Biochemist: The target is a lamin tail domain-containing protein from Kocuria: MSLRRTLGLALSAGLLAVAPFTMAPAAQAAVAKPLDVVSIKYDPAGRDTRANSHINQEYVVVKNTSGRAINATGYRIKDAANHTFVFPRGTRIGAGKQVVIRTGKGTNSSTTLYWKQGNYVWNNTGDTLRLLTPQGRQLEKCSYRGGGSVASC

The starting minibinder is: MNEKYIKIAKKLYDLVKKEYKKGKDPEKAADLVLDAMDFFAEVGAGSKKLNKLDEKLYKILFKAYQNKKISDELFKAFKEEFEEVIKLLKKQ

Backbone model:
């Protein structure tokens, strides 16, 4: 006589205690553009030697323009060719603070992130930066035509 | 009425405290701290004092992620932020 294990189907899908992000101040659930691309340094001075130190003179500055700290985990930056930087897990940008995303290799700090590319990403003759949410929604687009070294966004 | 938000904040604090006391999974503890900080930032939006506490805590939290280690300093800073959030919620 074998007792069948009755799989207890626990249909209590409502035990998501860790997802309690009911928007506390419901009025401003969408701090709708919390992150802003400030600038793109696309053509650092000197030869394009592909040395890591020179690749790292290419960078993007992103600012949190809101009045609260933002969890930037999974936000993305893309160029026109779809090279994609993903903000690492645990990235946080304080209210009014900035973070720098350098193109080359390095060790991340709380204020500087590294894309870890072996080559330049931002074209000297023009490019488009897209800033995306983790879900793929575009927050900002910044295009430049080249001929300088820094684009203001 | 902020009573619901106070209950949520306390629950998040207790989850962090439990994981901190276990001392077995520093990445999980750090993730719980970050999740709680997200809620705290939402309910305390615009508070200059909370923003300063959040910045201090994040510098310590960042080290916890890098080192895969939870320190007493991290939990102390987290508790300080939690206490400020409770004060803010009780004032309203």

Structural biologist: Nothing here has been measured; every structure and every effect on binding is a computed prediction.

Biochemist: The first step is L34D+Y58V. Binder Leu34 rests against target Asn71, Gly90 and Arg92, while binder Tyr58 touches Arg92 and hydrogen-bonds to the backbones of Gly90 and Arg92. If the starting design acquires both mutations, which way does binding move?

Structural biologist: Downward, in the prediction. Asp34 gains hydrogen bonds and a salt bridge to target Arg92, but binder Asp54 loses its own bridge to that arginine. Val58 still touches Arg92, without tyrosine's hydrogen bonds. Either mutation could be responsible, and neither is kept.

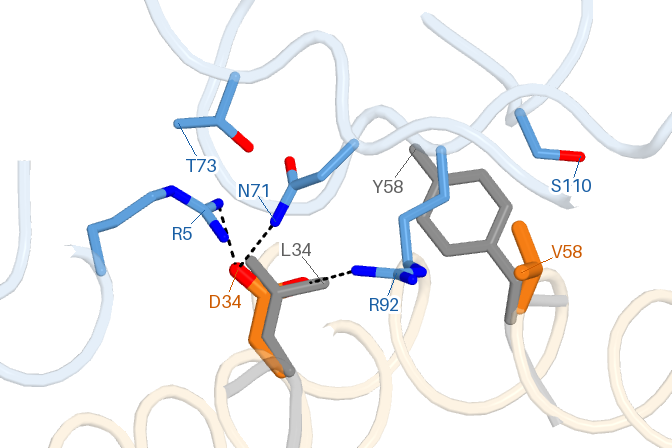
L34D+Y58V is shown near target Asn71, Arg92 and Ser110, with old side chains gray, new ones orange and target residues blue. In every panel, a dashed line is a polar contact in that particular model; only those that persist from model to model count as bonds in the text.

Biochemist: Binder Tyr5, in helix 1, grazes target Thr22, Met23 and Ala24. Suppose Y5I is introduced. What happens to binding?

Structural biologist: Little change is predicted, so tyrosine stays. Isoleucine makes no lasting contact, suggesting those glancing touches contribute little.

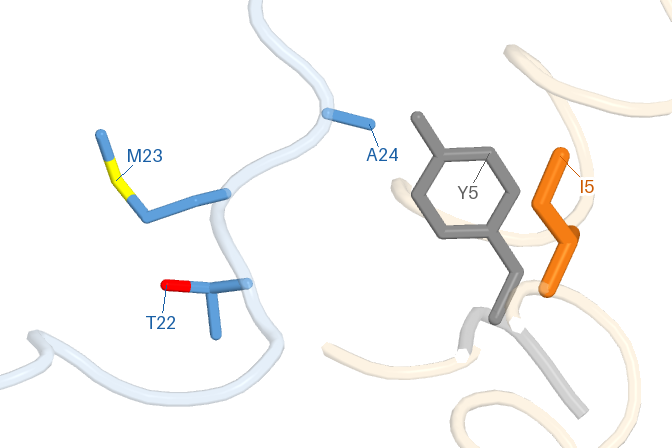
Y5I is shown beside target Thr22, Met23 and Ala24.

Biochemist: Binder Leu12, in helix 1, has no stable target contact, while Asn51, in helix 3, hydrogen-bonds to target Gly67's backbone. Does L12W+N51Q improve recognition?

Structural biologist: No, predicted recognition worsens, and no reliable pose emerges. Bulky tryptophan may crowd its neighbours, or the longer glutamine may misplace the hydrogen bond. Both are dropped.

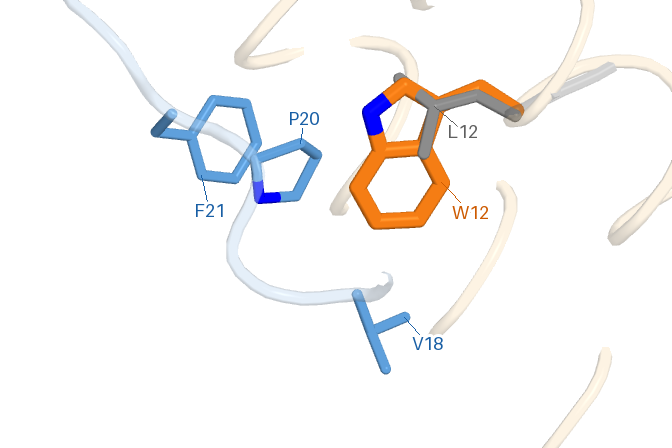
L12W is overlaid on the earlier pose near target Val18, Pro20 and Phe21.

Biochemist: Binder Ile8, in helix 1, leans on target Pro20. How would I8V change engagement?

Structural biologist: It leaves modelled engagement about unchanged, and isn't kept. The shorter valine loses Pro20, apparently a dispensable contact, while binder Tyr58 picks up target Ser110.

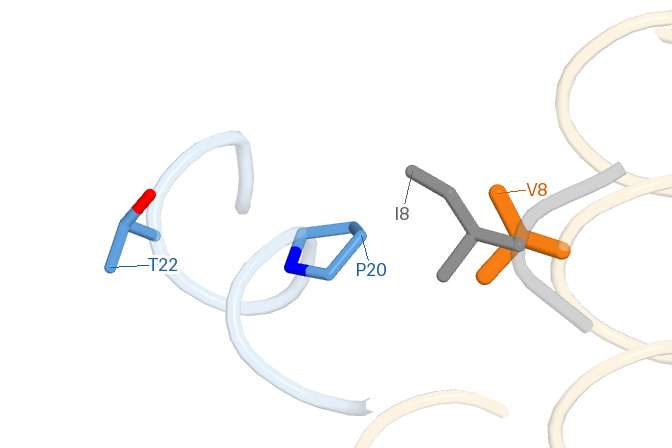
I8V appears with target Pro20 and Thr22.

Biochemist: Binder Ala45, in a loop, touches target Arg68, while binder Glu73, in helix 4, has no regular partner on the target. If the running best acquires A45E+E73K, where does binding go?

Structural biologist: Upward, by prediction, making this the running best. Glu45 stays against Arg68 and adds a salt bridge, binder Tyr58 gains target Ser110, and Lys73 finds no partner. Pairing an acid with the arginine plausibly explains the gain, though neither mutation is tried alone.

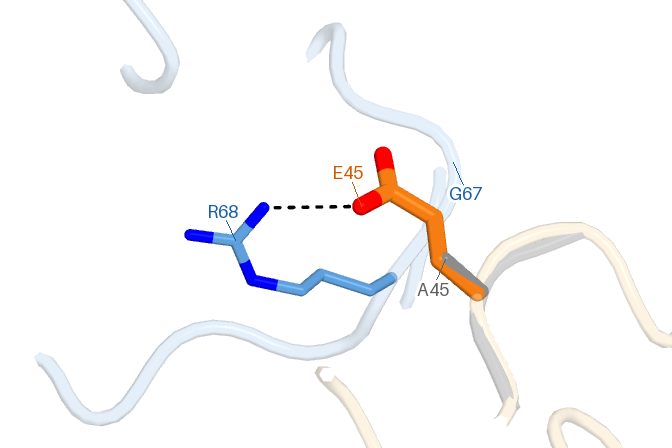
A45E is shown with target Gly67 and Arg68.

Biochemist: Binder Tyr58, in helix 3, now lies against target Thr91, Arg92 and Ser110, and hydrogen-bonds to Arg92's backbone. Suppose Y58V comes in alone. What happens?

Structural biologist: Predicted binding weakens sharply, so tyrosine stays. Valine only touches Arg92, and binder Leu34 and Asp38 lose target Gly90 and Asn71, respectively. The ring's reach and its hydroxyl probably help seat the surrounding interface.

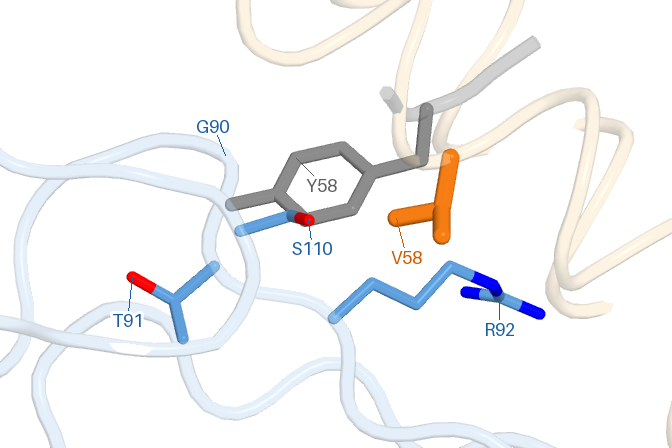
Y58V is shown among target Gly90, Thr91, Arg92 and Ser110.

Biochemist: Binder Asp31, in helix 2, forms a salt bridge with target Arg89. Does D31P confer better recognition?

Structural biologist: No, computed recognition is essentially unaffected, and aspartate remains. Proline touches target Leu11, while the bridge and some contacts with target Gly90 and Arg92 disappear. Proline also tends to strain helices, so the contacts don't explain this tolerance.

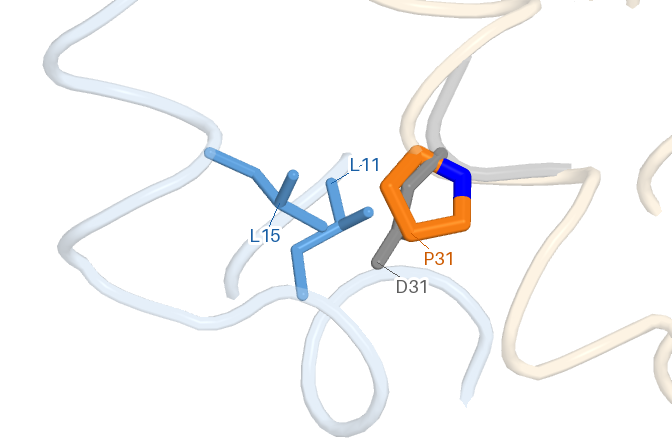
D31P appears with target Leu11 and Leu15.

Biochemist: Binder Leu34, in helix 2, still meets target Asn71, Gly90 and Arg92. How would L34F alter engagement?

Structural biologist: It strengthens predicted engagement and joins the running best. Phenylalanine keeps those partners and adds target Thr91, perhaps because a larger nonpolar side chain covers this loop surface better. Binder Glu55 settles against target Lys97, although binder Tyr65 leaves Gly90.

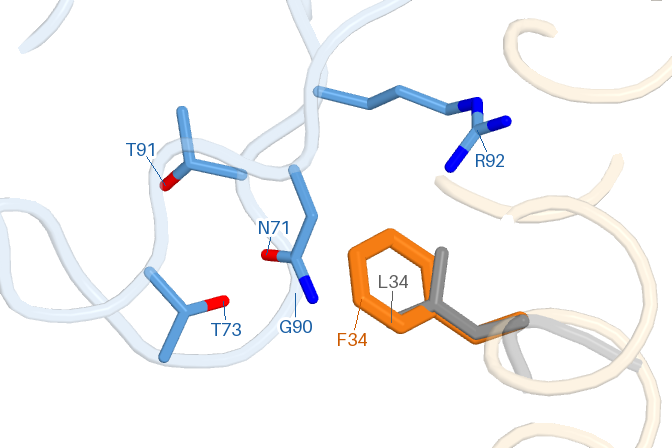
L34F is shown against target Asn71, Gly90, Thr91 and Arg92.

Biochemist: Binder Asp38, in helix 2, touches and hydrogen-bonds to target Asn71, and forms a salt bridge with target Arg92. With D38A, which direction would binding take?

Structural biologist: Steeply downward in the model, with no dependable pose, so aspartate stays. Alanine's methyl can make neither polar interaction, which suggests that linking these two target loops matters.

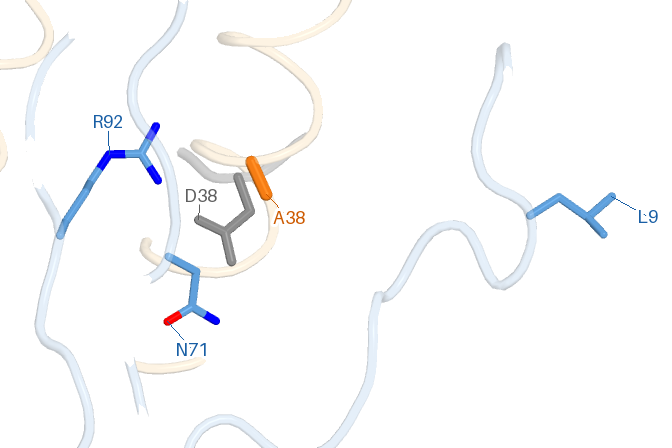
D38A is shown with target Leu9, Asn71 and Arg92.

Biochemist: Binder Tyr5 now has no persistent target contact. Suppose Y5G is introduced. What follows?

Structural biologist: Binding is expected to weaken greatly, and the mutation is dropped. No trustworthy pose is found. Since isoleucine is tolerated here, the likely trouble is glycine's flexibility and missing side chain destabilizing helix 1.

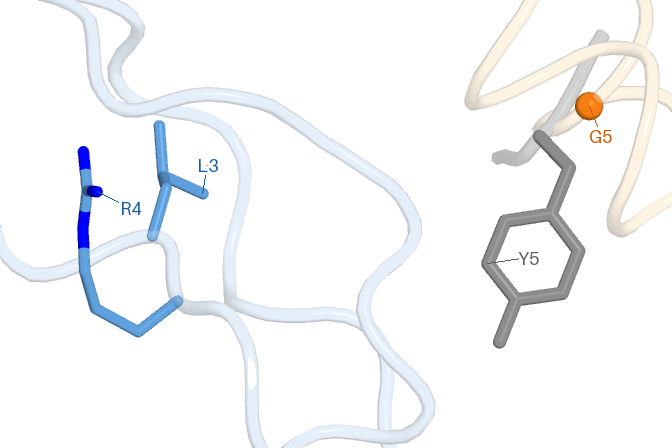
Y5G appears near target Leu3 and Arg4.

Biochemist: Binder Glu42, in helix 2, lies against target Arg68 in a salt bridge, while binder Tyr65, in helix 3, currently lacks a firm contact. Does E42R+Y65N improve recognition?

Structural biologist: No, predicted recognition is about the same, and neither is kept. Arg42 still touches Arg68 despite their like charges, Asn65 stays unengaged, and binder Phe34 loses target Thr91. Perhaps binder Glu45 is partner enough for Arg68.

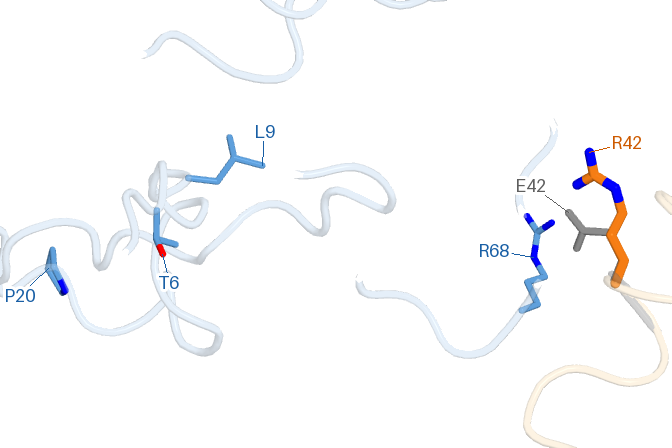
E42R is shown with target Thr6, Leu9, Pro20 and Arg68.

Biochemist: Binder Asp38 still links target Asn71 and Arg92. How would D38E change engagement?

Structural biologist: It weakens modelled engagement and is set aside. Glutamate keeps the Asn71 interactions but loses the Arg92 salt bridge, and the binder's packing against target Thr91 and Arg68 loosens. The charge is unchanged, so the extra methylene probably misplaces the carboxylate.

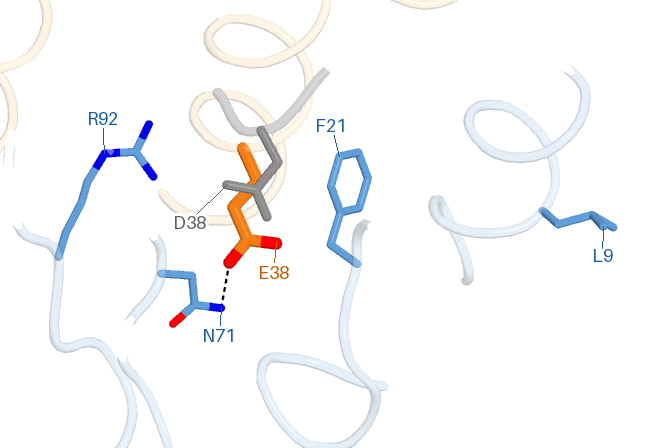
D38E is shown beside target Asn71 and Arg92.

Biochemist: Binder Leu15, in helix 1, makes no sustained target contact. If the running best acquires L15I, where does binding move?

Structural biologist: Probably nowhere; the prediction stays flat, and leucine remains. Isoleucine doesn't engage the target either, and presumably fills a similar hydrophobic role within the binder.

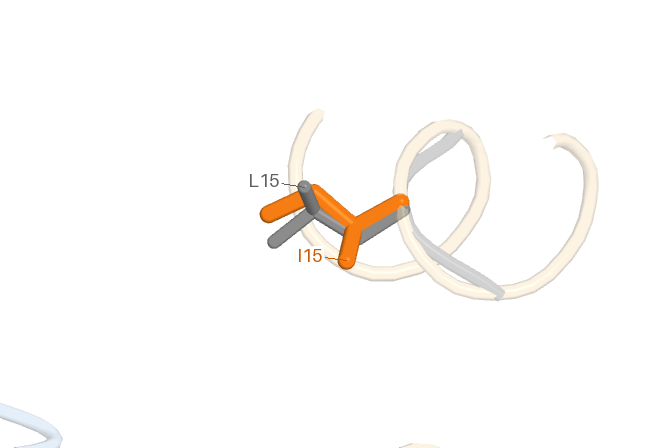
L15I is shown with no target residue close enough to draw.

Biochemist: Suppose that same leucine undergoes L15H. What happens to binding?

Structural biologist: It is predicted to fall sharply, with no reliable pose, so histidine is rejected. A polar ring may disrupt hydrophobic packing that supports the binder's fold.

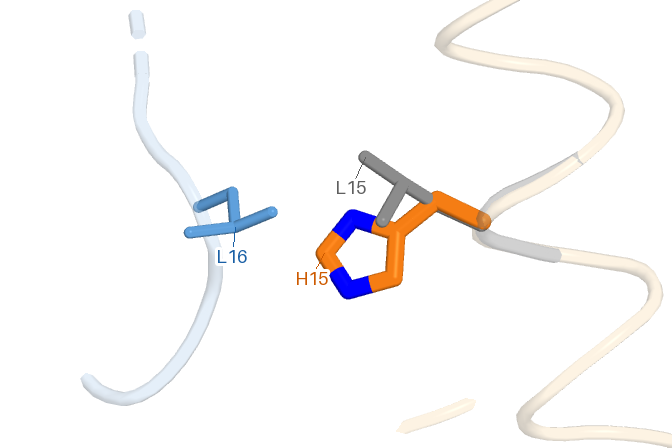
L15H is overlaid on the earlier pose near target Leu16.

Biochemist: Does L15M, at that same noncontacting position, give better recognition?

Structural biologist: No, computed recognition hardly changes, and leucine stays. Methionine also lacks a lasting target contact, and its tolerance fits a position that mainly needs a nonpolar side chain.

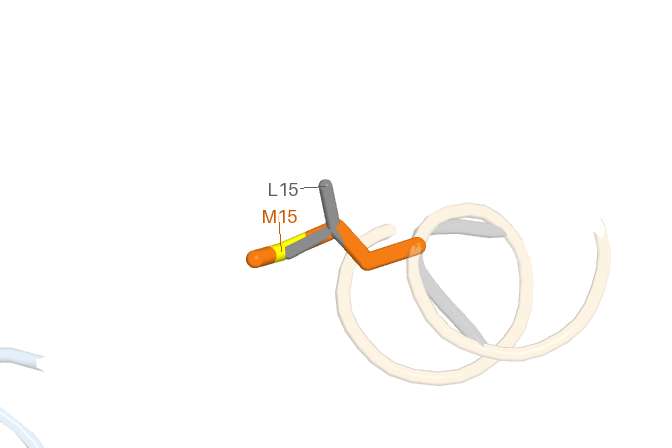
L15M appears with no target residue near enough to include.

Biochemist: In binder helix 2, Asp35 has no stable target contact, while Met37 rests on target Arg92 and shares a backbone hydrogen bond with it. How would D35Y+M37G affect engagement?

Structural biologist: It greatly weakens predicted engagement, leaving no credible pose, and both are dropped. Glycine removes methionine's packing surface and may loosen the helix, but the new tyrosine could share the blame.

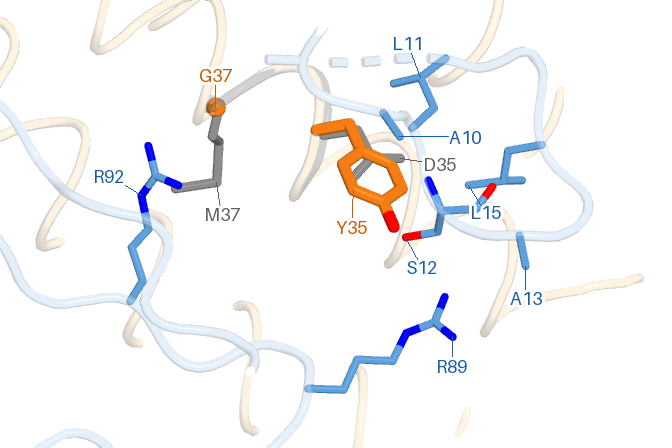
D35Y+M37G is overlaid on the earlier pose near target residues including Leu11, Arg89 and Arg92.

Biochemist: Binder Phe34 covers target Asn71, Gly90, Thr91 and Arg92. If the running best takes on F34M, which way does binding go?

Structural biologist: Upward, in the model, so methionine is carried forward. It gives up Thr91 but keeps the others. As the pose shifts, binder Glu27 gains a salt bridge with target Arg89, and binder Tyr65 regains Gly90. Leucine has the same partners as methionine, so the advantage may lie in how a flexible, unbranched chain lets the helices settle.

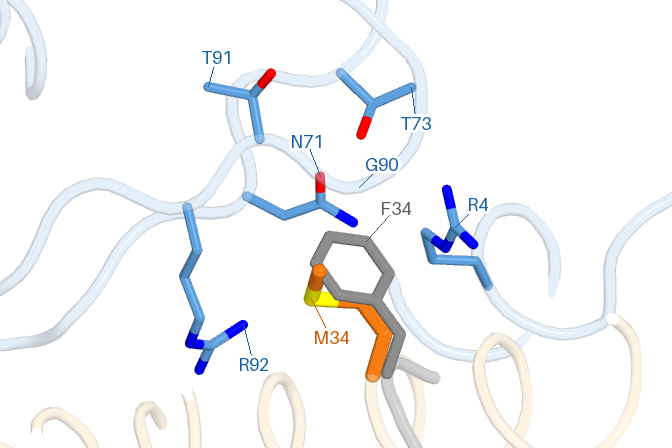
F34M is shown against target Asn71, Gly90, Thr91 and Arg92.

Biochemist: Binder Gly46, in the loop, hydrogen-bonds backbone to backbone with target Gly67. Suppose G46L is introduced. What happens?

Structural biologist: Binding is expected to weaken, so glycine stays. Leucine only brushes Gly67, the hydrogen bond is gone, and binder Glu45 loses Gly67 too. Glycine probably permits a close approach or backbone shape that leucine cannot.

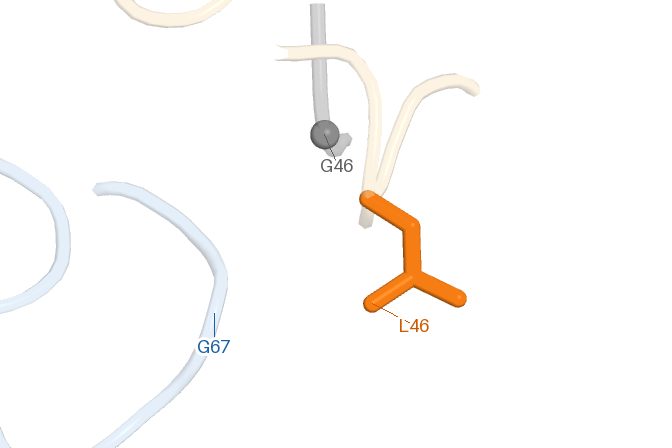
G46L is shown beside target Gly67.

Biochemist: Which design is best overall?

Structural biologist: The one carrying L34M+A45E+E73K, which is predicted to bind far better than the start and has a confidently modelled interface: MNEKYIKIAKKLYDLVKKEYKKGKDPEKAADLVMDAMDFFAEVGEGSKKLNKLDEKLYKILFKAYQNKKISDKLFKAFKEEFEEVIKLLKKQ

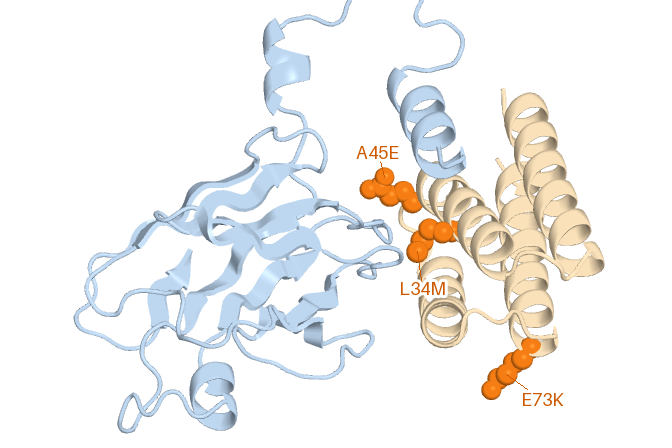
The final complex shows the target in pale blue and the binder in pale orange, with side chains that differ from the start as orange spheres.

Biochemist: What does this target want from a binder?

Structural biologist: The predictions favor surrounding target Arg92 and the nearby loops with packing surfaces and well-placed acids. On the binder, that means aspartate at 38, tyrosine at 58 and a nonpolar residue at 34, where methionine does best among those tried. Binder Met37 and Asp54 also meet that arginine, though their contributions aren't isolated. At target Gly67 and Arg68, the predictions favor a binder loop with glycine at 46 and, probably, glutamate at 45.

They argue against shortening or lengthening binder Asp38, shrinking Tyr58 or adding bulk at Gly46. Even without lasting target contacts, helix 1 matters: the predictions favor keeping position 15 hydrophobic and avoiding glycine at position 5.